Scientist: The target is a nuclear transport factor 2 family protein from Trebonia sp.

Target sequence: MTDQTDAFLTAWTTAEQAGDVRTLDQLLTAGFYGVGPMGFILPKTAWLARHQAGDLAYTSFGLDQVQADGHGEVTVVTARHTSAGTYQDRPVPEAARATLVIVSEGGTRKLAVIHLSFIAGTRGAPALLGPALQAGQDAPQ

Starting minibinder: SRRERARRYYERFPPETRRAFDYIRPFFSASVLVEFFDLLDRTGPSDEPEDVMAAFHRFIDDRFGPELFRRR

A model of the two together, with the target as the first chain:
Amino acid sequence: MTDQTDAFLTAWTTAEQAGDVRTLDQLLTAGFYGVGPMGFILPKTAWLARHQAGDLAYTSFGLDQVQADGHGEVTVVTARHTSAGTYQDRPVPEAARATLVIVSEGGTRKLAVIHLSFIAGTRGAPALLGPALQAGQDAPQ
Amino acid sequence: SRRERARRYYERFPPETRRAFDYIRPFFSASVLVEFFDLLDRTGPSDEPEDVMAAFHRFIDDRFGPELFRRR
Repeated sequence: MTDQTDAFLTAWTTAEQAGDVRTLDQLLTAGFYGVGPMGFILPKTAWLARHQAGDLAYTSFGLDQVQADGHGEVTVVTARHTSAGTYQDRPVPEAARATLVIVSEGGTRKLAVIHLSFIAGTRGAPALLGPALQAGQDAPQ
Repeated sequence: SRRERARRYYERFPPETRRAFDYIRPFFSASVLVEFFDLLDRTGPSDEPEDVMAAFHRFIDDRFGPELFRRR
């Protein structure tokens, strides 16, 4: 992973953790979209709006298990996204698998896409069994 | 307030429906969620988790689809 990729990921995760919408607007492409772990697709405006109401308060927002692959002017990053904090007084999910597509625009790196999926067996992921099948057993958290 | 109405509506969901929403809440602004709960309130809610989540998917696709396709 290049120093430039690491610097970008640090800038992006810092801005997301701080809810810094002005910096995020500069780090994301105009056509940015995020896919959440339940499959919803959010354009840039909706992604940034998560921070503007004051309901989302991260105490940490980061990446580990980072793998970065360059494909010309595109860098694809696979990582485990980890976070802590609250949304409207409820805890945010602890972890998700992330794929990030980073592009070069006018000599500047920007995030074009984030795609998240749940990591089965982590806190905050859906239970592996359906609610009806689990009714006579220990309930998932 | 709209937030208070949304909270009261959310609290009326069965536990499994609330749990389904808890997986997605951090990915949406509070105003988007309130818009959806207002829609459910006007159209008569279903308590079944699958029906509510399907309605939410349709709402999100309708709400953001034009912006996503125009930018592509």

Colleague: Every structure and binding outcome here is a prediction from a modeled interface, not a measurement.

Scientist: The first variant has Arg3His and Arg71Glu. In the binder, Arg3 on helix 1 forms a salt bridge with target Asp55, and Arg71 on helix 4 hydrogen-bonds to the backbone of target Ala30. What happens?

Colleague: It ranks about the same, so the starting design remains the parent. Neither new residue keeps a steady contact, which suggests those two links contribute little.

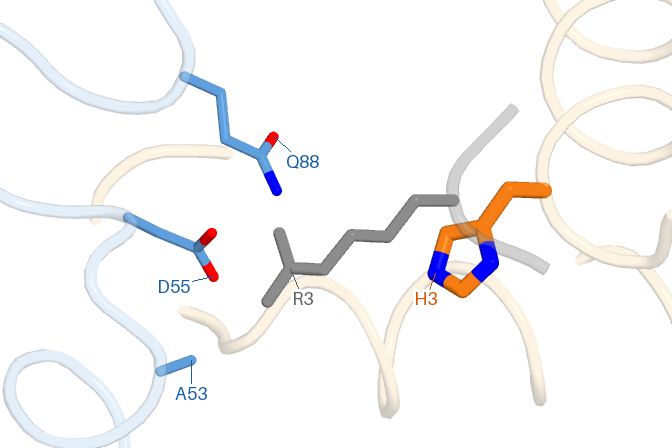
Arg3His near target Ala53, Asp55 and Gln88, with the old side chain gray, the new one orange and target residues blue. In every panel, a dashed line is a polar contact in that particular model; the text goes by what most predictions agree on, which may be fewer bonds.

Scientist: What about Phe27Tyr with Ala30Leu? Binder Phe27, on helix 2, rests against target Pro37 and Leu116, while Ala30, on helix 3, makes a backbone hydrogen bond to target Tyr87.

Colleague: Predicted affinity increases, and this becomes the parent. Tyr27 keeps the old contacts and adds target Trp47, while Leu30 keeps the hydrogen bond and reaches target Asp55. Fuller packing may explain the gain, but neither mutation can be credited alone.

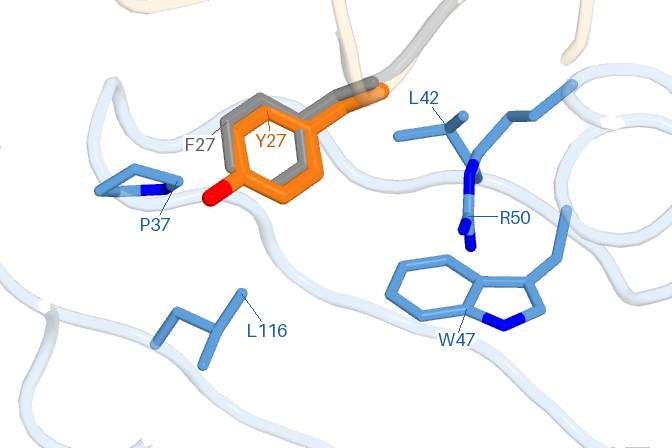
Phe27Tyr with target Pro37, Leu42, Trp47, Arg50 and Leu116.

Scientist: And Phe28Tyr? This binder loop residue lies against target Phe40 and Leu42, with a backbone hydrogen bond to Tyr87.

Colleague: That is expected to hurt, so Phe28 stays. The tyrosine adds a hydrogen bond to the backbone of target Ile41, but binder Tyr27 loses touch with target Trp47. A hydroxyl in this greasy spot may cost more in shed water and disturbed packing than its bond repays.

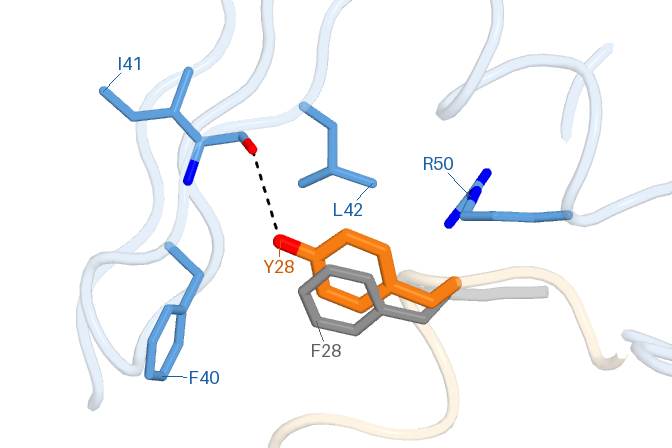
Phe28Tyr with target Phe40, Ile41, Leu42 and Arg50.

Scientist: Phe69Arg changes a residue on binder helix 4 that has no steady target contact. How does it fare?

Colleague: It ranks better and is carried forward. Arg69 makes no lasting contact either, so any effect is probably indirect. Elsewhere, binder Tyr23 trades target Met38 for Pro93, and binder Phe64 and Glu67 settle against target Leu42 and Thr45, respectively.

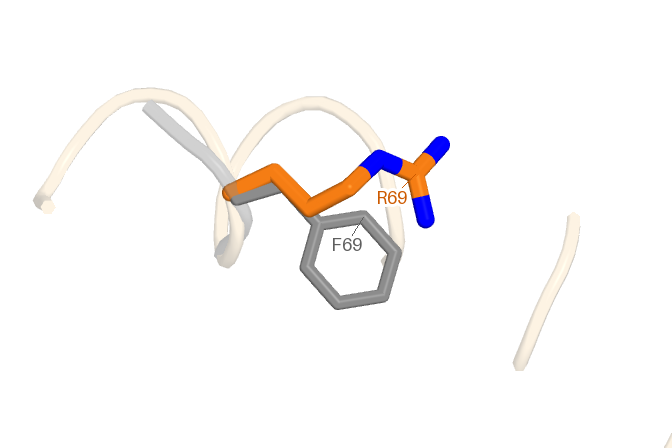
Phe69Arg, with no target residue close enough to draw.

Scientist: Take Tyr27Phe with His57Asn. Binder Tyr27 now touches target Pro37, Phe40, Trp47 and Leu116. His57, on helix 4, hydrogen-bonds to the backbone of target Met38 and leans on Gly39 and Phe40.

Colleague: The pair is predicted to weaken binding and is dropped. Phe27 keeps the same neighbors, but Asn57 only grazes Met38 and Phe40. The lost hydrogen bond is a plausible cause, though the two mutations aren't separated here.

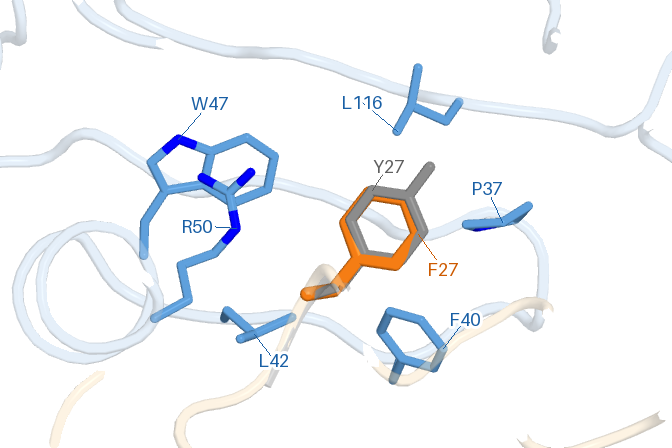
Tyr27Phe with target Pro37, Phe40, Leu42, Trp47, Arg50 and Leu116.

Scientist: Suppose His57Asn comes with Phe56Val instead. In the parent, binder His57 has its bond to target Met38, and neighboring Phe56 has no steady target contact.

Colleague: This combination is expected to help, and it becomes the parent. Here Asn57 does bond to the Met38 backbone and touches Phe40. Binder Met53 gains contact with Met38, although Leu30 loses several links. Val56 stays off the target, but its smaller size may let helix 4 seat differently. Asparagine's fit seems to depend on its surroundings.

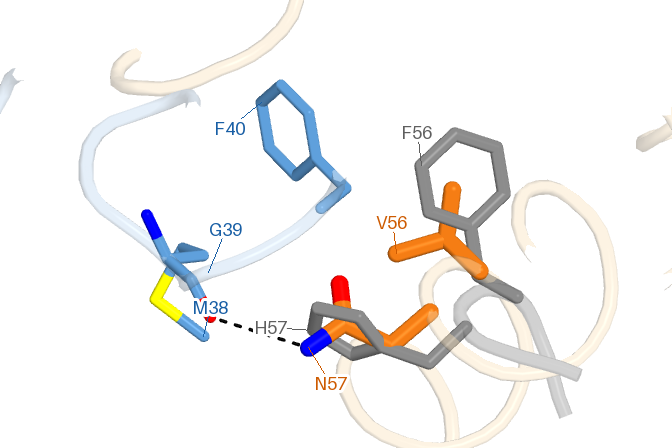
His57Asn and Phe56Val with target Met38, Gly39 and Phe40.

Scientist: What does Phe64Met do? Phe64, on binder helix 4, covers target Leu42, Pro43 and Ala46.

Colleague: Predicted affinity decreases sharply, and the parent stands. The variant has no reliable bound arrangement, so its contacts can't be read. Methionine is hydrophobic too, but this patch may need a broad, rigid ring.

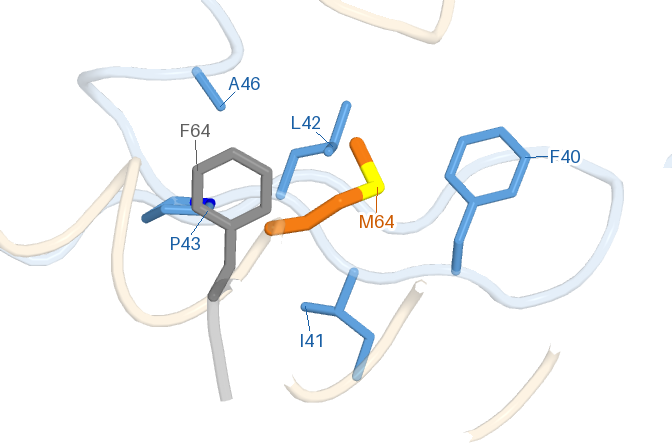
Phe64Met, laid onto the parent's pose, with target Phe40, Ile41, Leu42, Pro43 and Ala46.

Scientist: And Phe37Tyr, on binder helix 3, where the phenylalanine makes no lasting contact with the target?

Colleague: It is predicted to strengthen binding, so it joins the parent. Tyr37 also stays clear of the target. Binder Arg25 gains a hydrogen bond to the backbone of target Tyr87, and binder Pro26 meets that same residue. The mutation may adjust how helix 2 is presented, but the contacts don't show how.

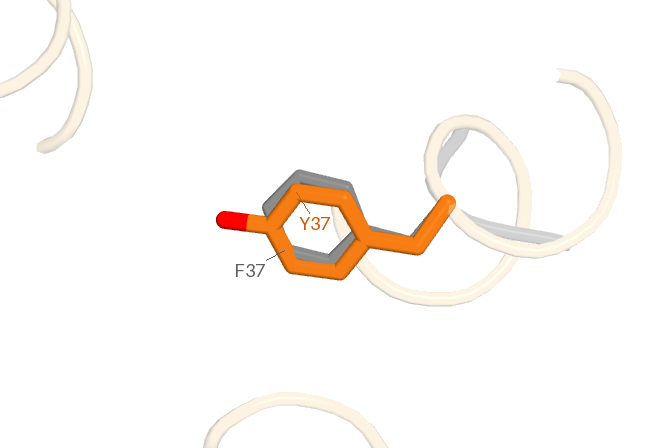
Phe37Tyr, with no target residue near enough to show.

Scientist: Binder Ser29 sits in the loop, against target Ala49. What about Ser29Trp?

Colleague: That ranks far worse and is set aside. No dependable pose emerges. There is probably too little room for an indole between this loop and the target helix.

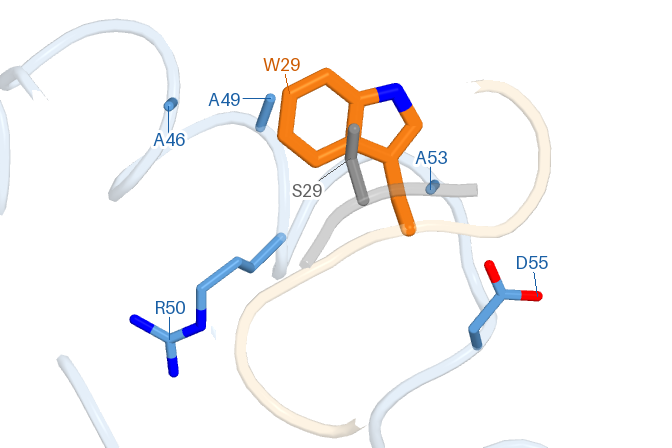
Ser29Trp with target Ala46, Ala49, Arg50, Ala53 and Asp55.

Scientist: Consider Arg3Met. Binder Arg3 currently pairs with target Asp55 and hydrogen-bonds to the backbone of Ala53.

Colleague: Predicted affinity is essentially unchanged, and Arg3 stays. Methionine lies along target Gly54, Asp55 and Gln88, while binder Arg7 picks up a salt bridge with target Asp89. These may compensate, though the earlier histidine variant also suggests that the position is tolerant.

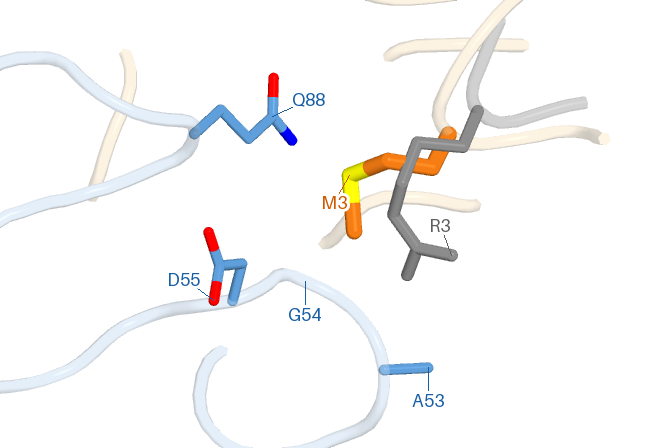
Arg3Met with target Ala53, Gly54, Asp55 and Gln88.

Scientist: How about Tyr27Met with Ile60Phe? Binder Tyr27 sits among target Pro37, Phe40, Trp47 and Leu116, and Ile60, on helix 4, touches target Phe40 and Leu42.

Colleague: The variant ranks level with the parent, which is kept. Met27 contacts Phe40, Leu42 and Trp47, and Phe60 has the same partners as isoleucine. This hydrophobic surface seems to accept some reshuffling of nonpolar groups, though opposing effects could be canceling.

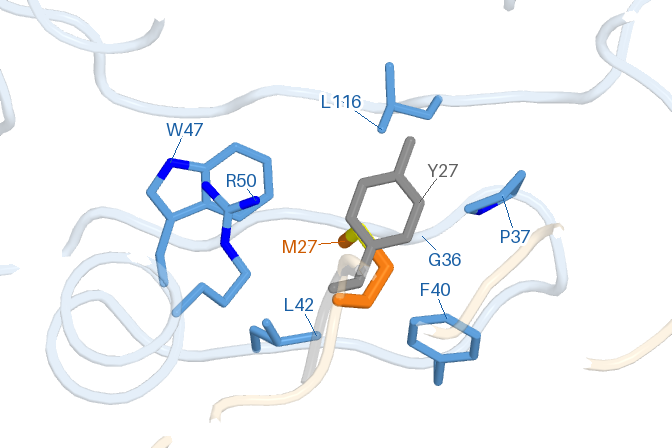
Tyr27Met with target Gly36, Pro37, Phe40, Leu42, Trp47, Arg50 and Leu116.

Scientist: And Ile60Arg with Glu67Asn? Binder Ile60 lies over target Phe40 and Leu42, and Glu67, farther along helix 4, meets target Pro43.

Colleague: They are expected to hurt badly, and neither is kept. No trustworthy complex is predicted. Burying a charge against Phe40 and Leu42 is the likelier problem, but asparagine is a poor helix former and could contribute.

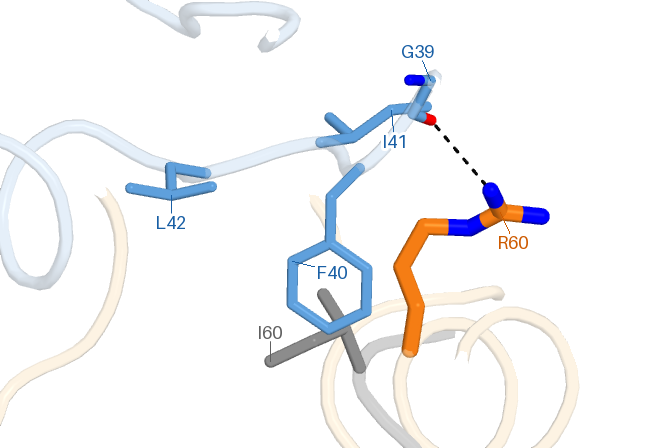
Ile60Arg with target Gly39, Phe40, Ile41 and Leu42.

Scientist: What if Asp22Gln accompanies Phe28Tyr? Asp22, on binder helix 2, forms a salt bridge with target Arg90, and binder Phe28 rests on target Phe40 and Leu42.

Colleague: Predicted affinity decreases steeply, so the parent holds. Gln22 has no stable contact, and although Tyr28 bonds to target Ile41 again, several hydrogen bonds elsewhere disappear. Phe28Tyr ranks worse alone in an earlier parent, so this pair can't tell us the salt bridge's share.

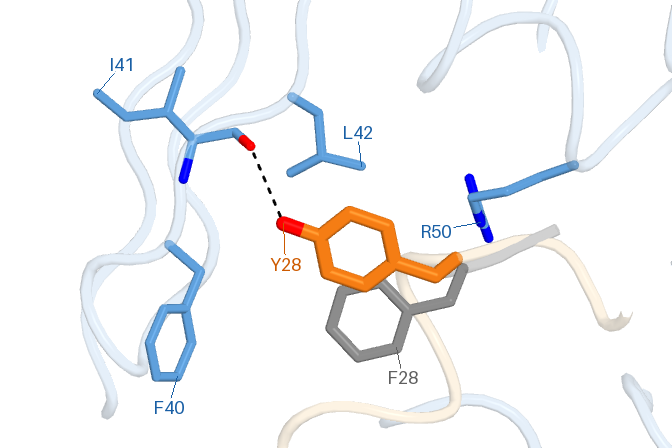
Phe28Tyr with target Phe40, Ile41, Leu42 and Arg50.

Scientist: Then what does Asp22Gln do alone, replacing the partner of target Arg90?

Colleague: It is predicted to weaken binding greatly, and Asp22 stays. Glutamine merely brushes target Pro93. It is polar but uncharged, so losing the ion pair is the likely cause. Unlike the bridge at binder position 3, this one appears to be an anchor.

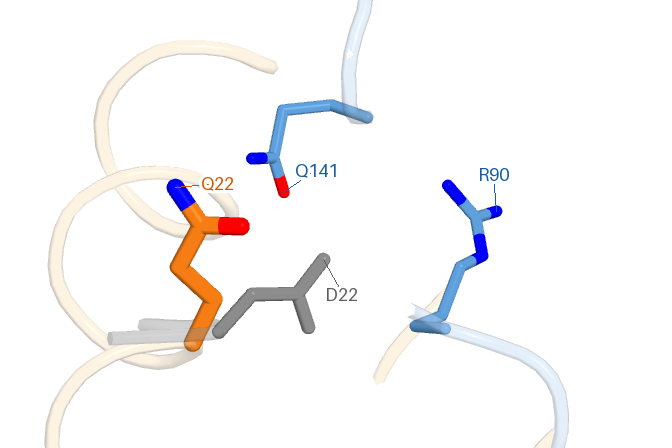
Asp22Gln with target Arg90 and Gln141.

Scientist: And Tyr27Phe alone, where the binder's ring meets target Pro37, Phe40, Trp47 and Leu116?

Colleague: It ranks about the same, and the parent keeps Tyr27. Phenylalanine preserves those contacts, so the hydroxyl looks dispensable. That hints that the earlier gain with Ala30Leu and loss with His57Asn didn't hinge on it, though the parent has changed since.

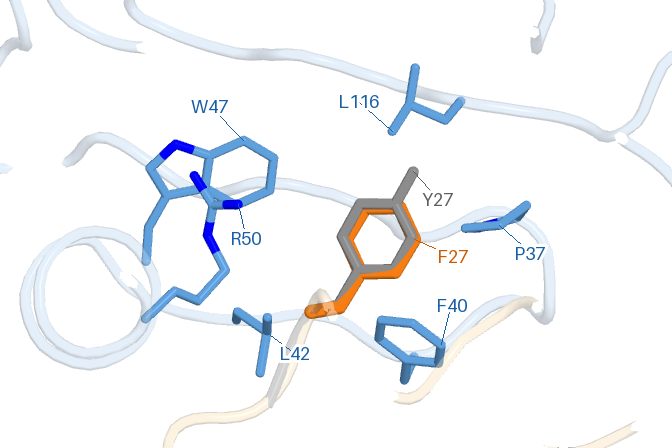
Tyr27Phe with target Pro37, Phe40, Leu42, Trp47, Arg50 and Leu116.

Scientist: What about Tyr23Ser? Tyr23, on binder helix 2, spans target Pro93, Phe118, Gly124, Ala125 and Pro126, and hydrogen-bonds to the Ala125 backbone.

Colleague: Predicted affinity hardly moves, and the parent is unchanged. Serine retains only Phe118 and Pro126. These target loops may be flexible enough that touching them earns little.

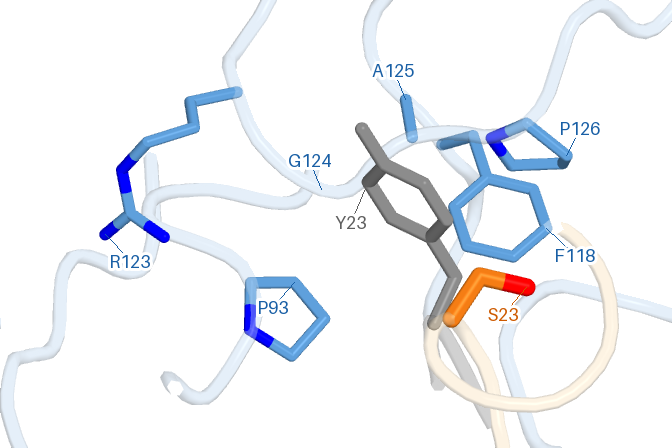
Tyr23Ser with target Pro93, Phe118, Arg123, Gly124, Ala125 and Pro126.

Scientist: And Tyr23His with Pro26Tyr? Binder Tyr23 has those loop contacts, and Pro26, also on helix 2, nestles against target Tyr87 and Val92.

Colleague: This ranks worse and isn't adopted. His23 keeps much of the loop contact and bonds to the backbone of target Gly124. Tyr26 adds target Tyr58 and Pro93, plus a backbone hydrogen bond with Arg50. Binder Arg25 now lies against target Arg90, bringing like charges together. Since position 23 tolerates serine, losing proline's compact, rigid shape is the stronger suspect, but that isn't isolated.

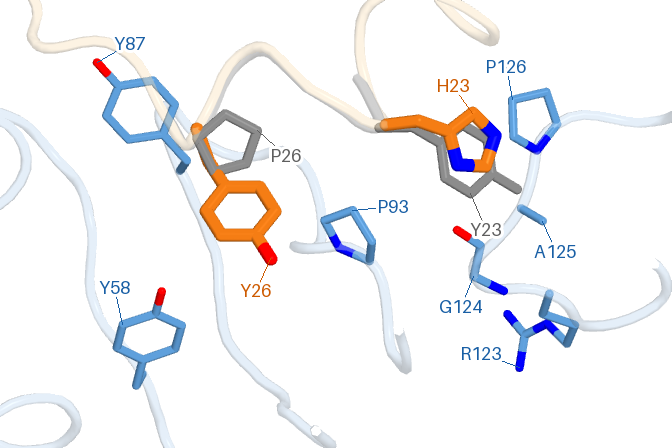
Tyr23His and Pro26Tyr with target Tyr58, Tyr87, Pro93, Arg123, Gly124, Ala125 and Pro126.

Scientist: Which design comes out best overall?

Colleague: The parent carrying Phe27Tyr, Ala30Leu, Phe37Tyr, Phe56Val, His57Asn and Phe69Arg. It ranks far better than the start and has a confidently predicted interface.

Final sequence: SRRERARRYYERFPPETRRAFDYIRPYFSLSVLVEFYDLLDRTGPSDEPEDVMAAVNRFIDDRFGPELRRRR

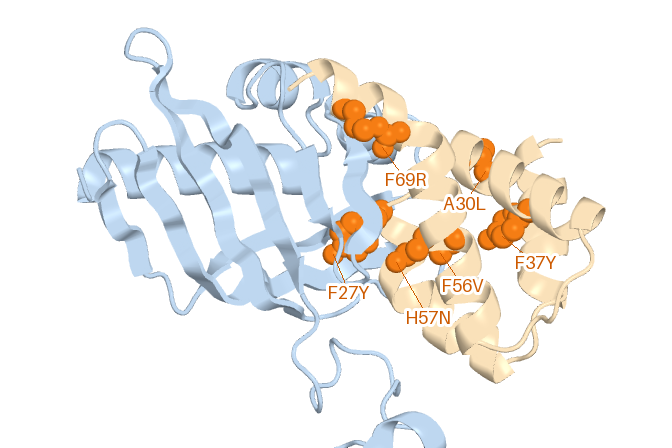
The whole final complex, with the target pale blue, the binder pale orange and side chains that differ from the start as orange spheres.

Scientist: So what does this target want from a binder?

Colleague: The predictions favor nonpolar cover for the target surface around Phe40, Leu42, Pro43 and Trp47. That means phenylalanine at binder positions 28 and 64, and hydrophobic side chains at 27 and 60, where there is more latitude. They also favor aspartate at binder 22 facing target Arg90, a small residue at 29, probably proline at 26 beside target Tyr87, and a group at 57 that can hydrogen-bond to the target's Met38 backbone.

Binder positions 3 and 23 look forgiving, while variants changing 37, 56 and 69 suggest that residues off the interface can matter. The predictions argue against neutralizing Asp22, crowding position 29, giving up the ring at 64, adding a hydroxyl at 28 and, less certainly, placing a charge at 60.